The target was a polyketide cyclase from Pseudomonadota.

Target sequence: MPVVEFNDVMDCEADRVWAVLSKFGELDKWHPAIAESRIVNEKPDGMVGCIRKLTLQDGGTLTEQLLSVDDRNRALSYKFVEAPLPLDNYVLSVRVTPVTREPKAFISWSASFDLQSPDPDKQYEKLMFDLIASGSDSLEQFLGK

Starting minibinder sequence: SLEEIETDHGVLVRIIGEVKENNLFRFFKRRKLYFIVESGDEFVVVAGKDFEDWLEENFSEEVKEEILEKVKKVL

Computed backbone of the complex, before any changes:
Amino acid sequence: MPVVEFNDVMDCEADRVWAVLSKFGELDKWHPAIAESRIVNEKPDGMVGCIRKLTLQDGGTLTEQLLSVDDRNRALSYKFVEAPLPLDNYVLSVRVTPVTREPKAFISWSASFDLQSPDPDKQYEKLMFDLIASGSDSLEQFLGK
Amino acid sequence: SLEEIETDHGVLVRIIGEVKENNLFRFFKRRKLYFIVESGDEFVVVAGKDFEDWLEENFSEEVKEEILEKVKKVL
Repeated sequence: MPVVEFNDVMDCEADRVWAVLSKFGELDKWHPAIAESRIVNEKPDGMVGCIRKLTLQDGGTLTEQLLSVDDRNRALSYKFVEAPLPLDNYVLSVRVTPVTREPKAFISWSASFDLQSPDPDKQYEKLMFDLIASGSDSLEQFLGK
Repeated sequence: SLEEIETDHGVLVRIIGEVKENNLFRFFKRRKLYFIVESGDEFVVVAGKDFEDWLEENFSEEVKEEILEKVKKVL
């Protein structure tokens, strides 16, 4: 079971970062690869179990279900429901933590998944790392203006 | 992340280095490192420049010295 981690520090307070991330259904507001994001299973946005349907800029689709939310520790997790990738049991977790004594936020992303077929060149670990890192950079740019 | 350190007192410390535009120095500047400290249910992130002072405020001298000694060995 591969695990991918990406960590970064943002010149933005943790509560501001969390306010954007915790709006699970509003991914299209800040993620440039997402053309449309909406909650599709009649649950309030941000309720555990809500499912977001993402329409990518290239026309592809992805659905993801919110698994956990911890507002106190600024953490959430979600899984793929339907994704155009040969991965099983994909779960992503993100946590946003204030850097002590500084007006900065530490963001930690972690994803785990099973491979449907052997991947000796680790192409999917690299792909997931690059996608997570690119998304995190986009979030930082959005928060900066 | 650069390294992970486990202490004898149930404290886990991870050292996180940020990629620098200037790679001329072998060691990260202290202000460019971040330390993730996990103890019990707590998860705290401390900038490298504040790390020793933060440890002094939050742990006994014995635990602080163990952490700093182990960090020194991997940096």

All structures and all changes in binding were computed, and none was measured.

The first mutant, I36G+A47L, was predicted to be strongly deleterious. In the starting binder, I36 on strand 3 lay against target F106, while A47 on strand 4 only grazed target V99 and E102. The mutant could not be placed reliably on the target. Glycine may have removed hydrophobic packing and loosened the strand, or leucine may have crowded its neighbours. The starting design remained the incumbent, the best design so far and the parent of the next mutant.

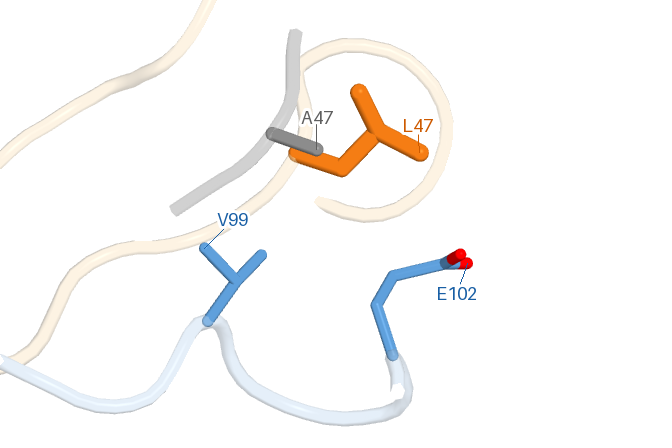
Binder swap A47L beside target V99 and E102, with the old side chain in gray, the new one in orange and target residues in blue. Throughout, dashed lines are the polar contacts of just the one model drawn; the description keeps to bonds found in a majority of the models.

V44T+V45L, on strand 4, was predicted to be deleterious. Binder position 44 made only glancing contact with target T100 as either residue. Binder L45 kept the valine's backbone hydrogen bonds to target T100 and its packing against T97 and F106, and it also reached V99. These contacts did not explain the decline.

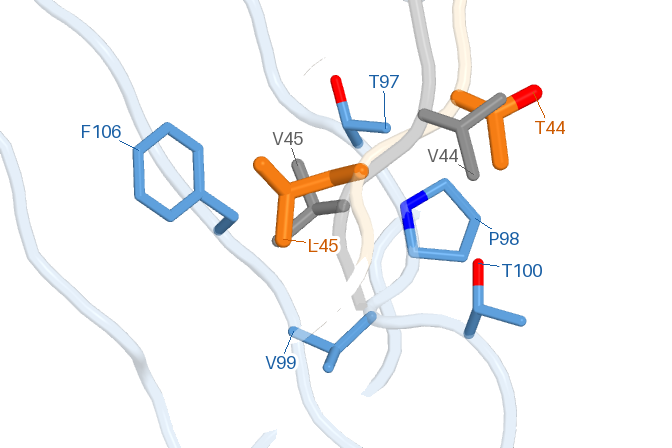
V44T+V45L with target T97, P98, V99, T100 and F106.

The prediction for F43W+A47V+E57R was neutral, and the incumbent stayed. On strand 4, binder W43 kept target R95 but exchanged T97 for S108, and binder V47 remained as peripheral as alanine. On helix 2, E57R turned a salt bridge with target R101 into a meeting of positive charges. New contacts elsewhere, including a salt bridge from binder E42 to target R72, may have offset that cost.

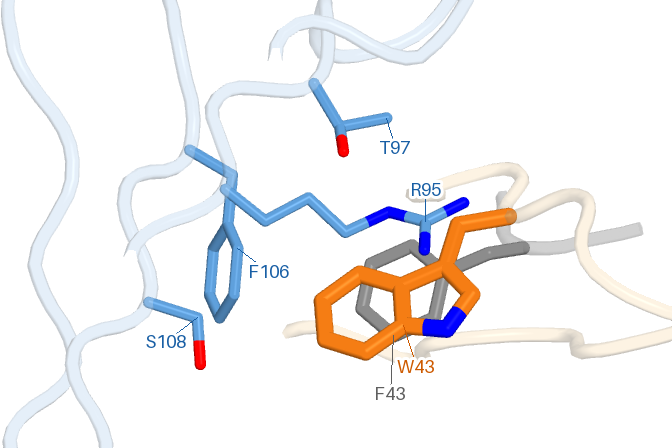
F43W among target R95, T97, F106 and S108.

I16E, on strand 1, was also predicted to be neutral and was not kept. The glutamate still rested on target N7 and F106 and added a hydrogen bond to N7, but it sat near the acidic target E5. Meanwhile, binder E18 no longer lay close to the like-charged target D8. Gains and costs plausibly cancelled.

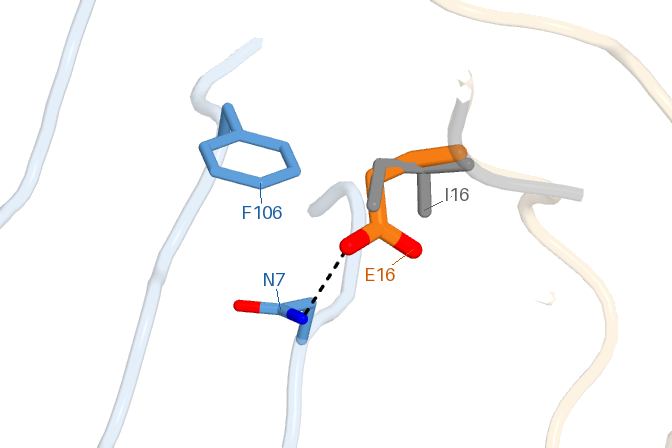
I16E beside target N7 and F106.

For I36V+V45Y, the predicted effect was strongly deleterious. Both original binder residues touched target F106, and V45 also tied strand 4 to the backbone of target T100. No dependable complex emerged for the mutant. Shortening one side chain while greatly enlarging the other may have spoiled the fit around their shared aromatic partner.

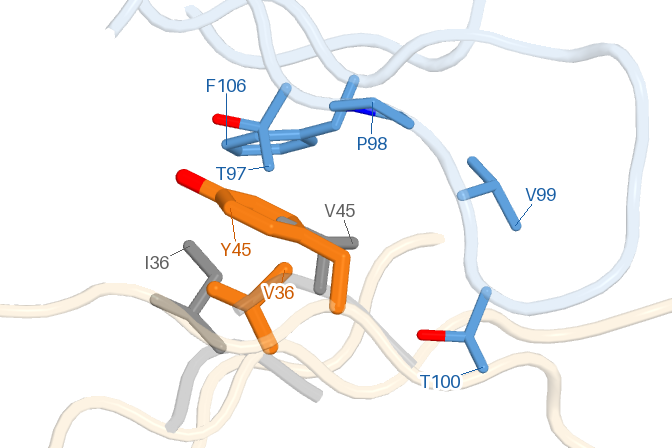
I36V+V45Y with target T97, P98, V99, T100 and F106.

I16M+Y34K was predicted to be deleterious. Binder M16 contacted target N7 and V9 instead of N7 and F106. On strand 3, binder Y34 had covered target V9 and V99, whereas lysine merely brushed V9. The binder shifted, bringing its L2 against target N7 and F106 but separating its F43 from target R95 and its V45 from target T97. A charged, flexible chain was probably a poor cover for two valines, although the methionine may also have contributed.

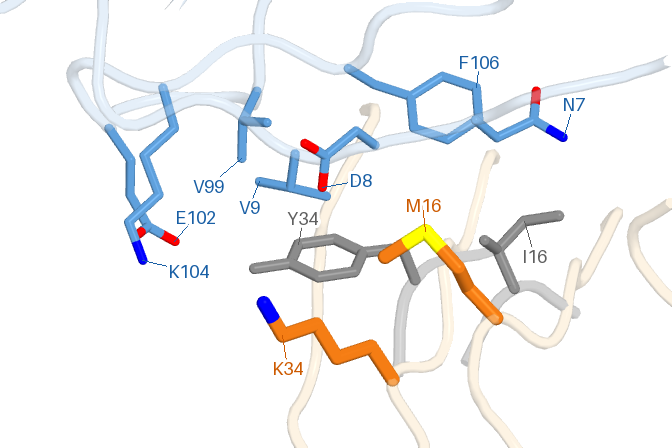
I16M+Y34K with target N7, V9, V99, F106 and their neighbours.

V45S+V46S was predicted to be strongly deleterious. In the incumbent, binder V45 packed against target T97 and F106, while binder V46 scarcely met target T100. With two serines, the binding arrangement became uncertain. Serine offers less nonpolar surface than valine and favors strands less, so both the packing and the backbone pairing of strand 4 may have suffered.

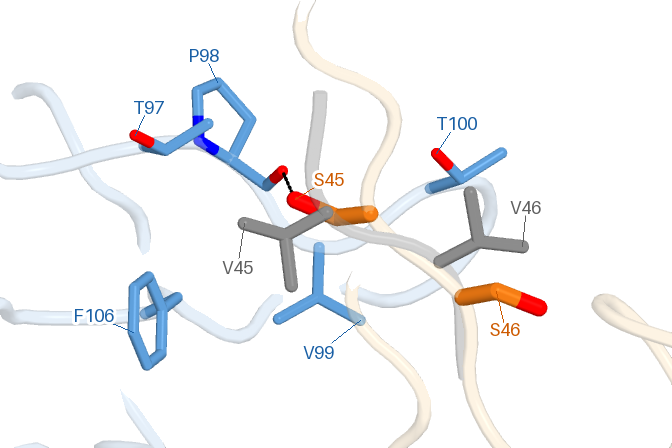
V45S+V46S near target T97 through T100 and F106.

A strongly deleterious effect was likewise predicted for Y34N+D50W. The swaps removed the binder ring that covered target V9 and V99, along with a helix 2 aspartate that leaned on target R101 near the like-charged E102. The mutant had no reliable placement from which to read new contacts. Any relief of repulsion was apparently outweighed by the lost ring, the tryptophan's bulk, or both.

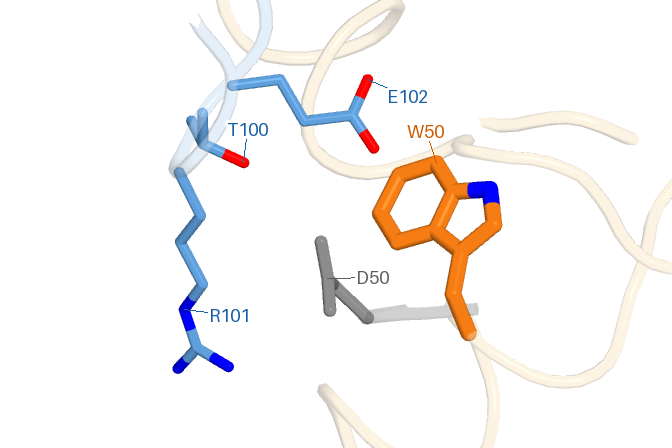
D50W, superimposed on the incumbent's pose, with target T100, R101 and E102.

K32E, on strand 3, was predicted to be neutral. Neither lysine nor glutamate held a consistent contact with the target, which probably explained why reversing the charge mattered so little. The starting design remained the incumbent.

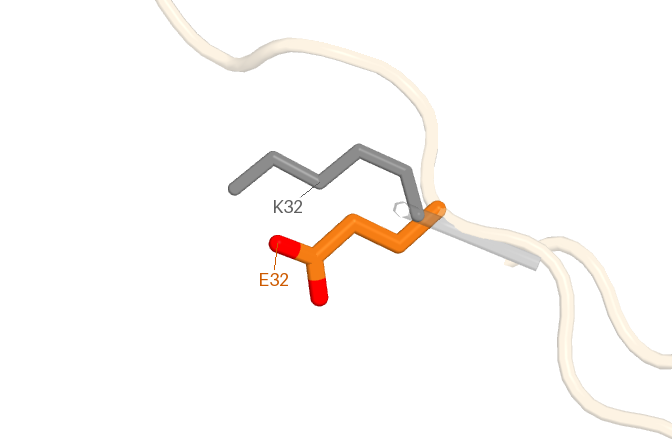
K32E, with no target residue near enough to be drawn.

R14H+Y34D+A47G was strongly deleterious in the prediction. Binder R14 on strand 1 had formed a salt bridge with target E5, which a mostly uncharged histidine would sustain poorly. Y34D put a charge where the ring had met target V9 and V99, and A47G may have made strand 4 more flexible. The mutant gave no trustworthy complex, and the three effects could not be separated.

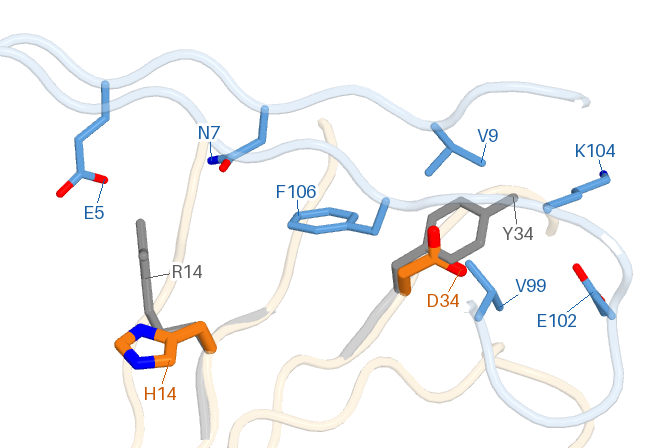
R14H+Y34D, superimposed on the incumbent's pose, with target residues including E5, V9 and V99.

The single swap V46N was predicted to be deleterious. Binder V46 made only marginal contact with target T100, yet replacing it left the binder's position unresolved. This suggested a structural role, in which the branched, nonpolar valine supported strand 4 in a way that asparagine could not. The earlier serine mutant was consistent with that reading.

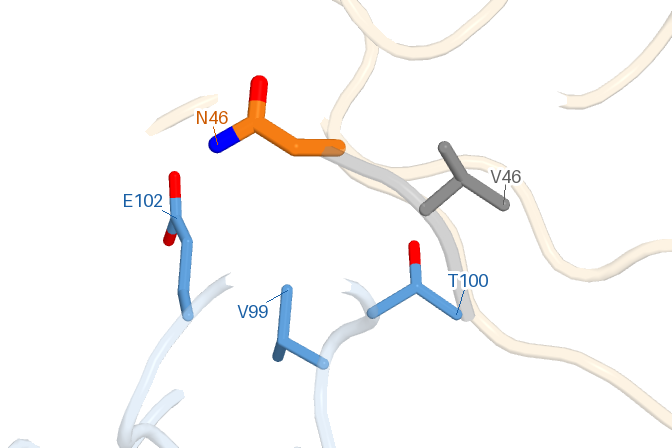
V46N, superimposed on the incumbent's pose, with target V99, T100 and E102.

H9R+K29H+D41N was predicted to be beneficial and became the incumbent. None of the three original residues had engaged the target steadily. Binder R9, in a loop, now lay against target F6 and formed salt bridges with D8 and D137. On strand 2, binder H29 packed against target V9 and hydrogen-bonded to its backbone and to target D8. Binder N41, in another loop, made a backbone hydrogen bond to target R95. The binder also shifted, so that its G10 paired with the backbone of target N7 and its L12 touched the same residue, while its I16 left target F106. Broader engagement of the target strand from F6 to V9 was a likely source of the gain, though no swap was tested alone.

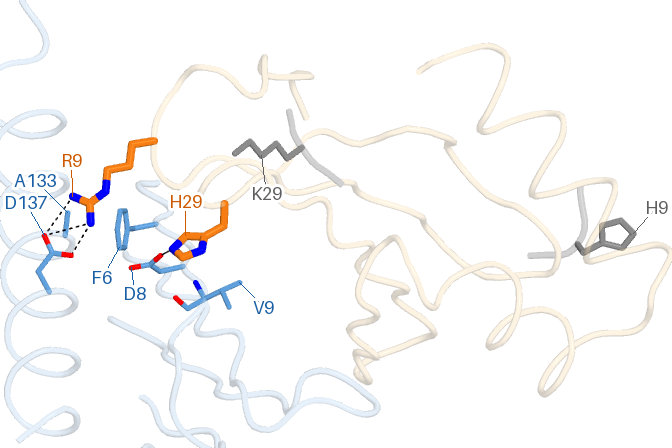
H9R+K29H, with the previous binder superimposed on the new pose, beside target F6, D8, V9, A133 and D137.

Added to this incumbent, I5D+R26Y was predicted to be beneficial and was carried forward. Neither binder position, on helix 1 and strand 2 respectively, had a persistent target contact before or after, and binder R9 lost its salt bridge to target D8. The contacts therefore left the improvement unexplained.

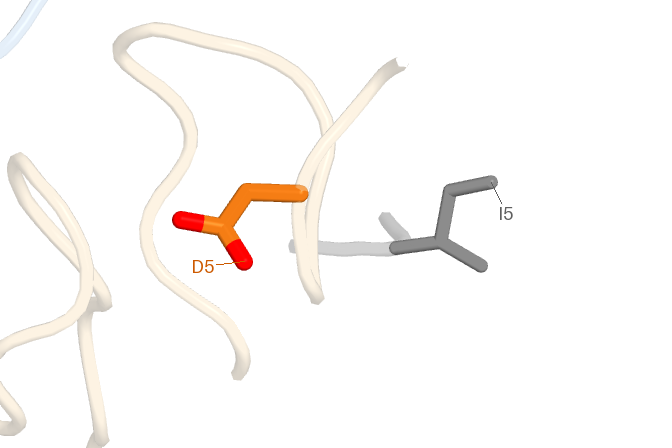
I5D, with the previous binder superimposed on the new pose and no target residue near enough to be drawn.

D53E, on helix 2, was predicted to be beneficial and joined the incumbent. The aspartate had hardly reached target R101, whereas glutamate, longer by one methylene, packed against it and formed a salt bridge. Because the charge was unchanged, reach was the likely advantage. Elsewhere, binder V11 took over from G10 in pairing with the backbone of target N7 and settled against target N7 and D8, while binder R9 left target F6.

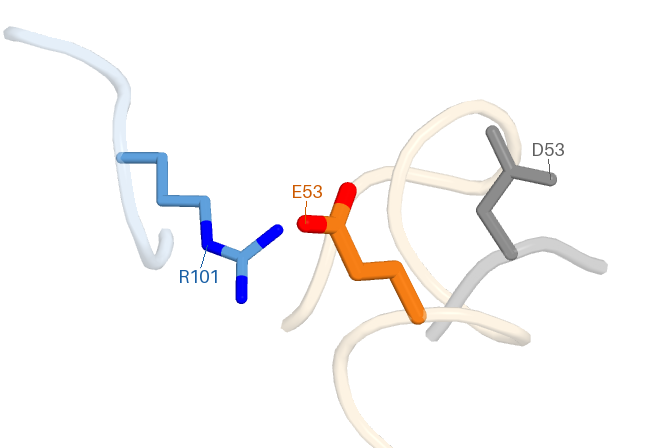
D53E beside target R101.

V11H+A47Y was predicted to be strongly deleterious and was discarded. In the loop, binder H11 retained a hydrogen bond to target N7 and contact with D8, but lost the valine's backbone-to-backbone pairing and packing with N7. Binder Y47 pressed against target E102, which alanine had only grazed, and the salt bridge from binder K49 to that glutamate disappeared. Binder V13 and Y34 also lost contacts with target F106 and K104, respectively. The larger side chains seemed to disturb more than a regained hydrogen bond from binder H29 to target D8 could repay.

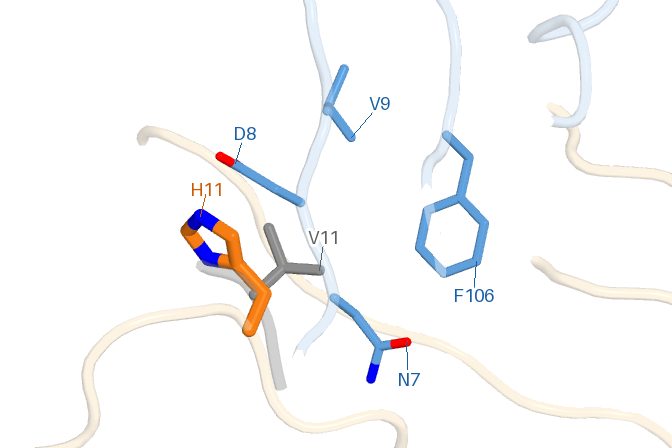
V11H, from V11H+A47Y, with target N7, D8, V9 and F106.

The prediction for V11H+I36M+A47E was also strongly deleterious. Binder H11 again lost the backbone pairing with target N7, this time with all of the valine's packing. Binder M36 only skimmed target F106, and binder V13 left both N7 and F106 of the target. Binder E47 gained a salt bridge with target K104 but lay near the acidic E102, while binder R30 lost its bridge to target D11. The recurring loss of backbone pairing cast suspicion on V11H, although that swap was never isolated.

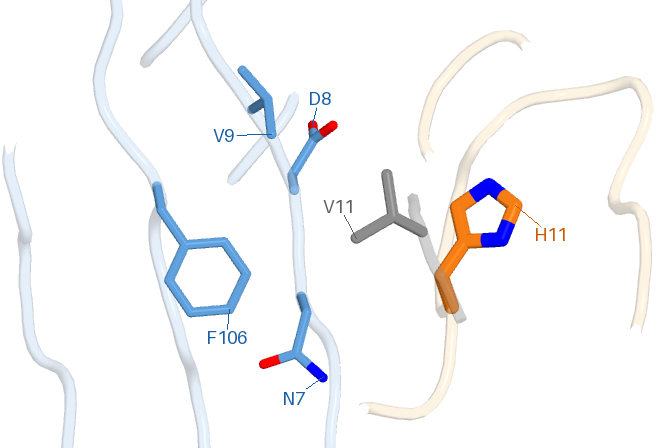
V11H, from V11H+I36M+A47E, with target N7, D8, V9 and F106.

The best design overall carried I5D+H9R+R26Y+K29H+D41N+D53E. Together these swaps were predicted to be strongly beneficial relative to the start, and the interface was modelled with confidence.

Final minibinder sequence: SLEEDETDRGVLVRIIGEVKENNLFYFFHRRKLYFIVESGNEFVVVAGKDFEEWLEENFSEEVKEEILEKVKKVL

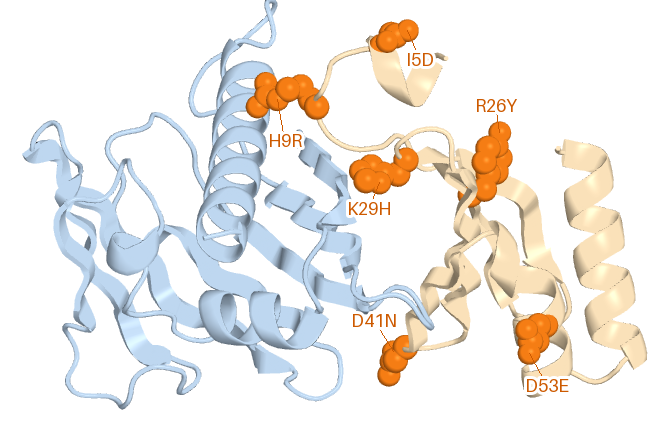
The whole final complex, with the target in pale blue, the binder in pale orange and side chains that differ from the start as orange spheres.

The predictions favored a binder that paired with the target backbone at two places, through V11 at target N7 and V45 at target T100. Hydrophobic and aromatic side chains at binder V13, F27, H29, Y34, I36, F43 and V45 covered the patch formed by target V9, T97, V99 and F106, and binder R9 ended up against target F129. Around this patch, the favored residues carried complementary charges with enough reach: binder E53 and E57 for target R101, E42 for target R72, K49 for target E102, and R30 for target D11.

Binder positions 16, 32, 43 and 57 tolerated the swaps tried on the starting design. The predictions disfavored a polar residue at binder position 46 and, on the evidence of combined swaps only, histidine at 11, loss of the Y34 ring, and replacement of the branched I36 or V45. At position 47, valine was the only alternative to alanine that appeared in a mutant without a predicted cost.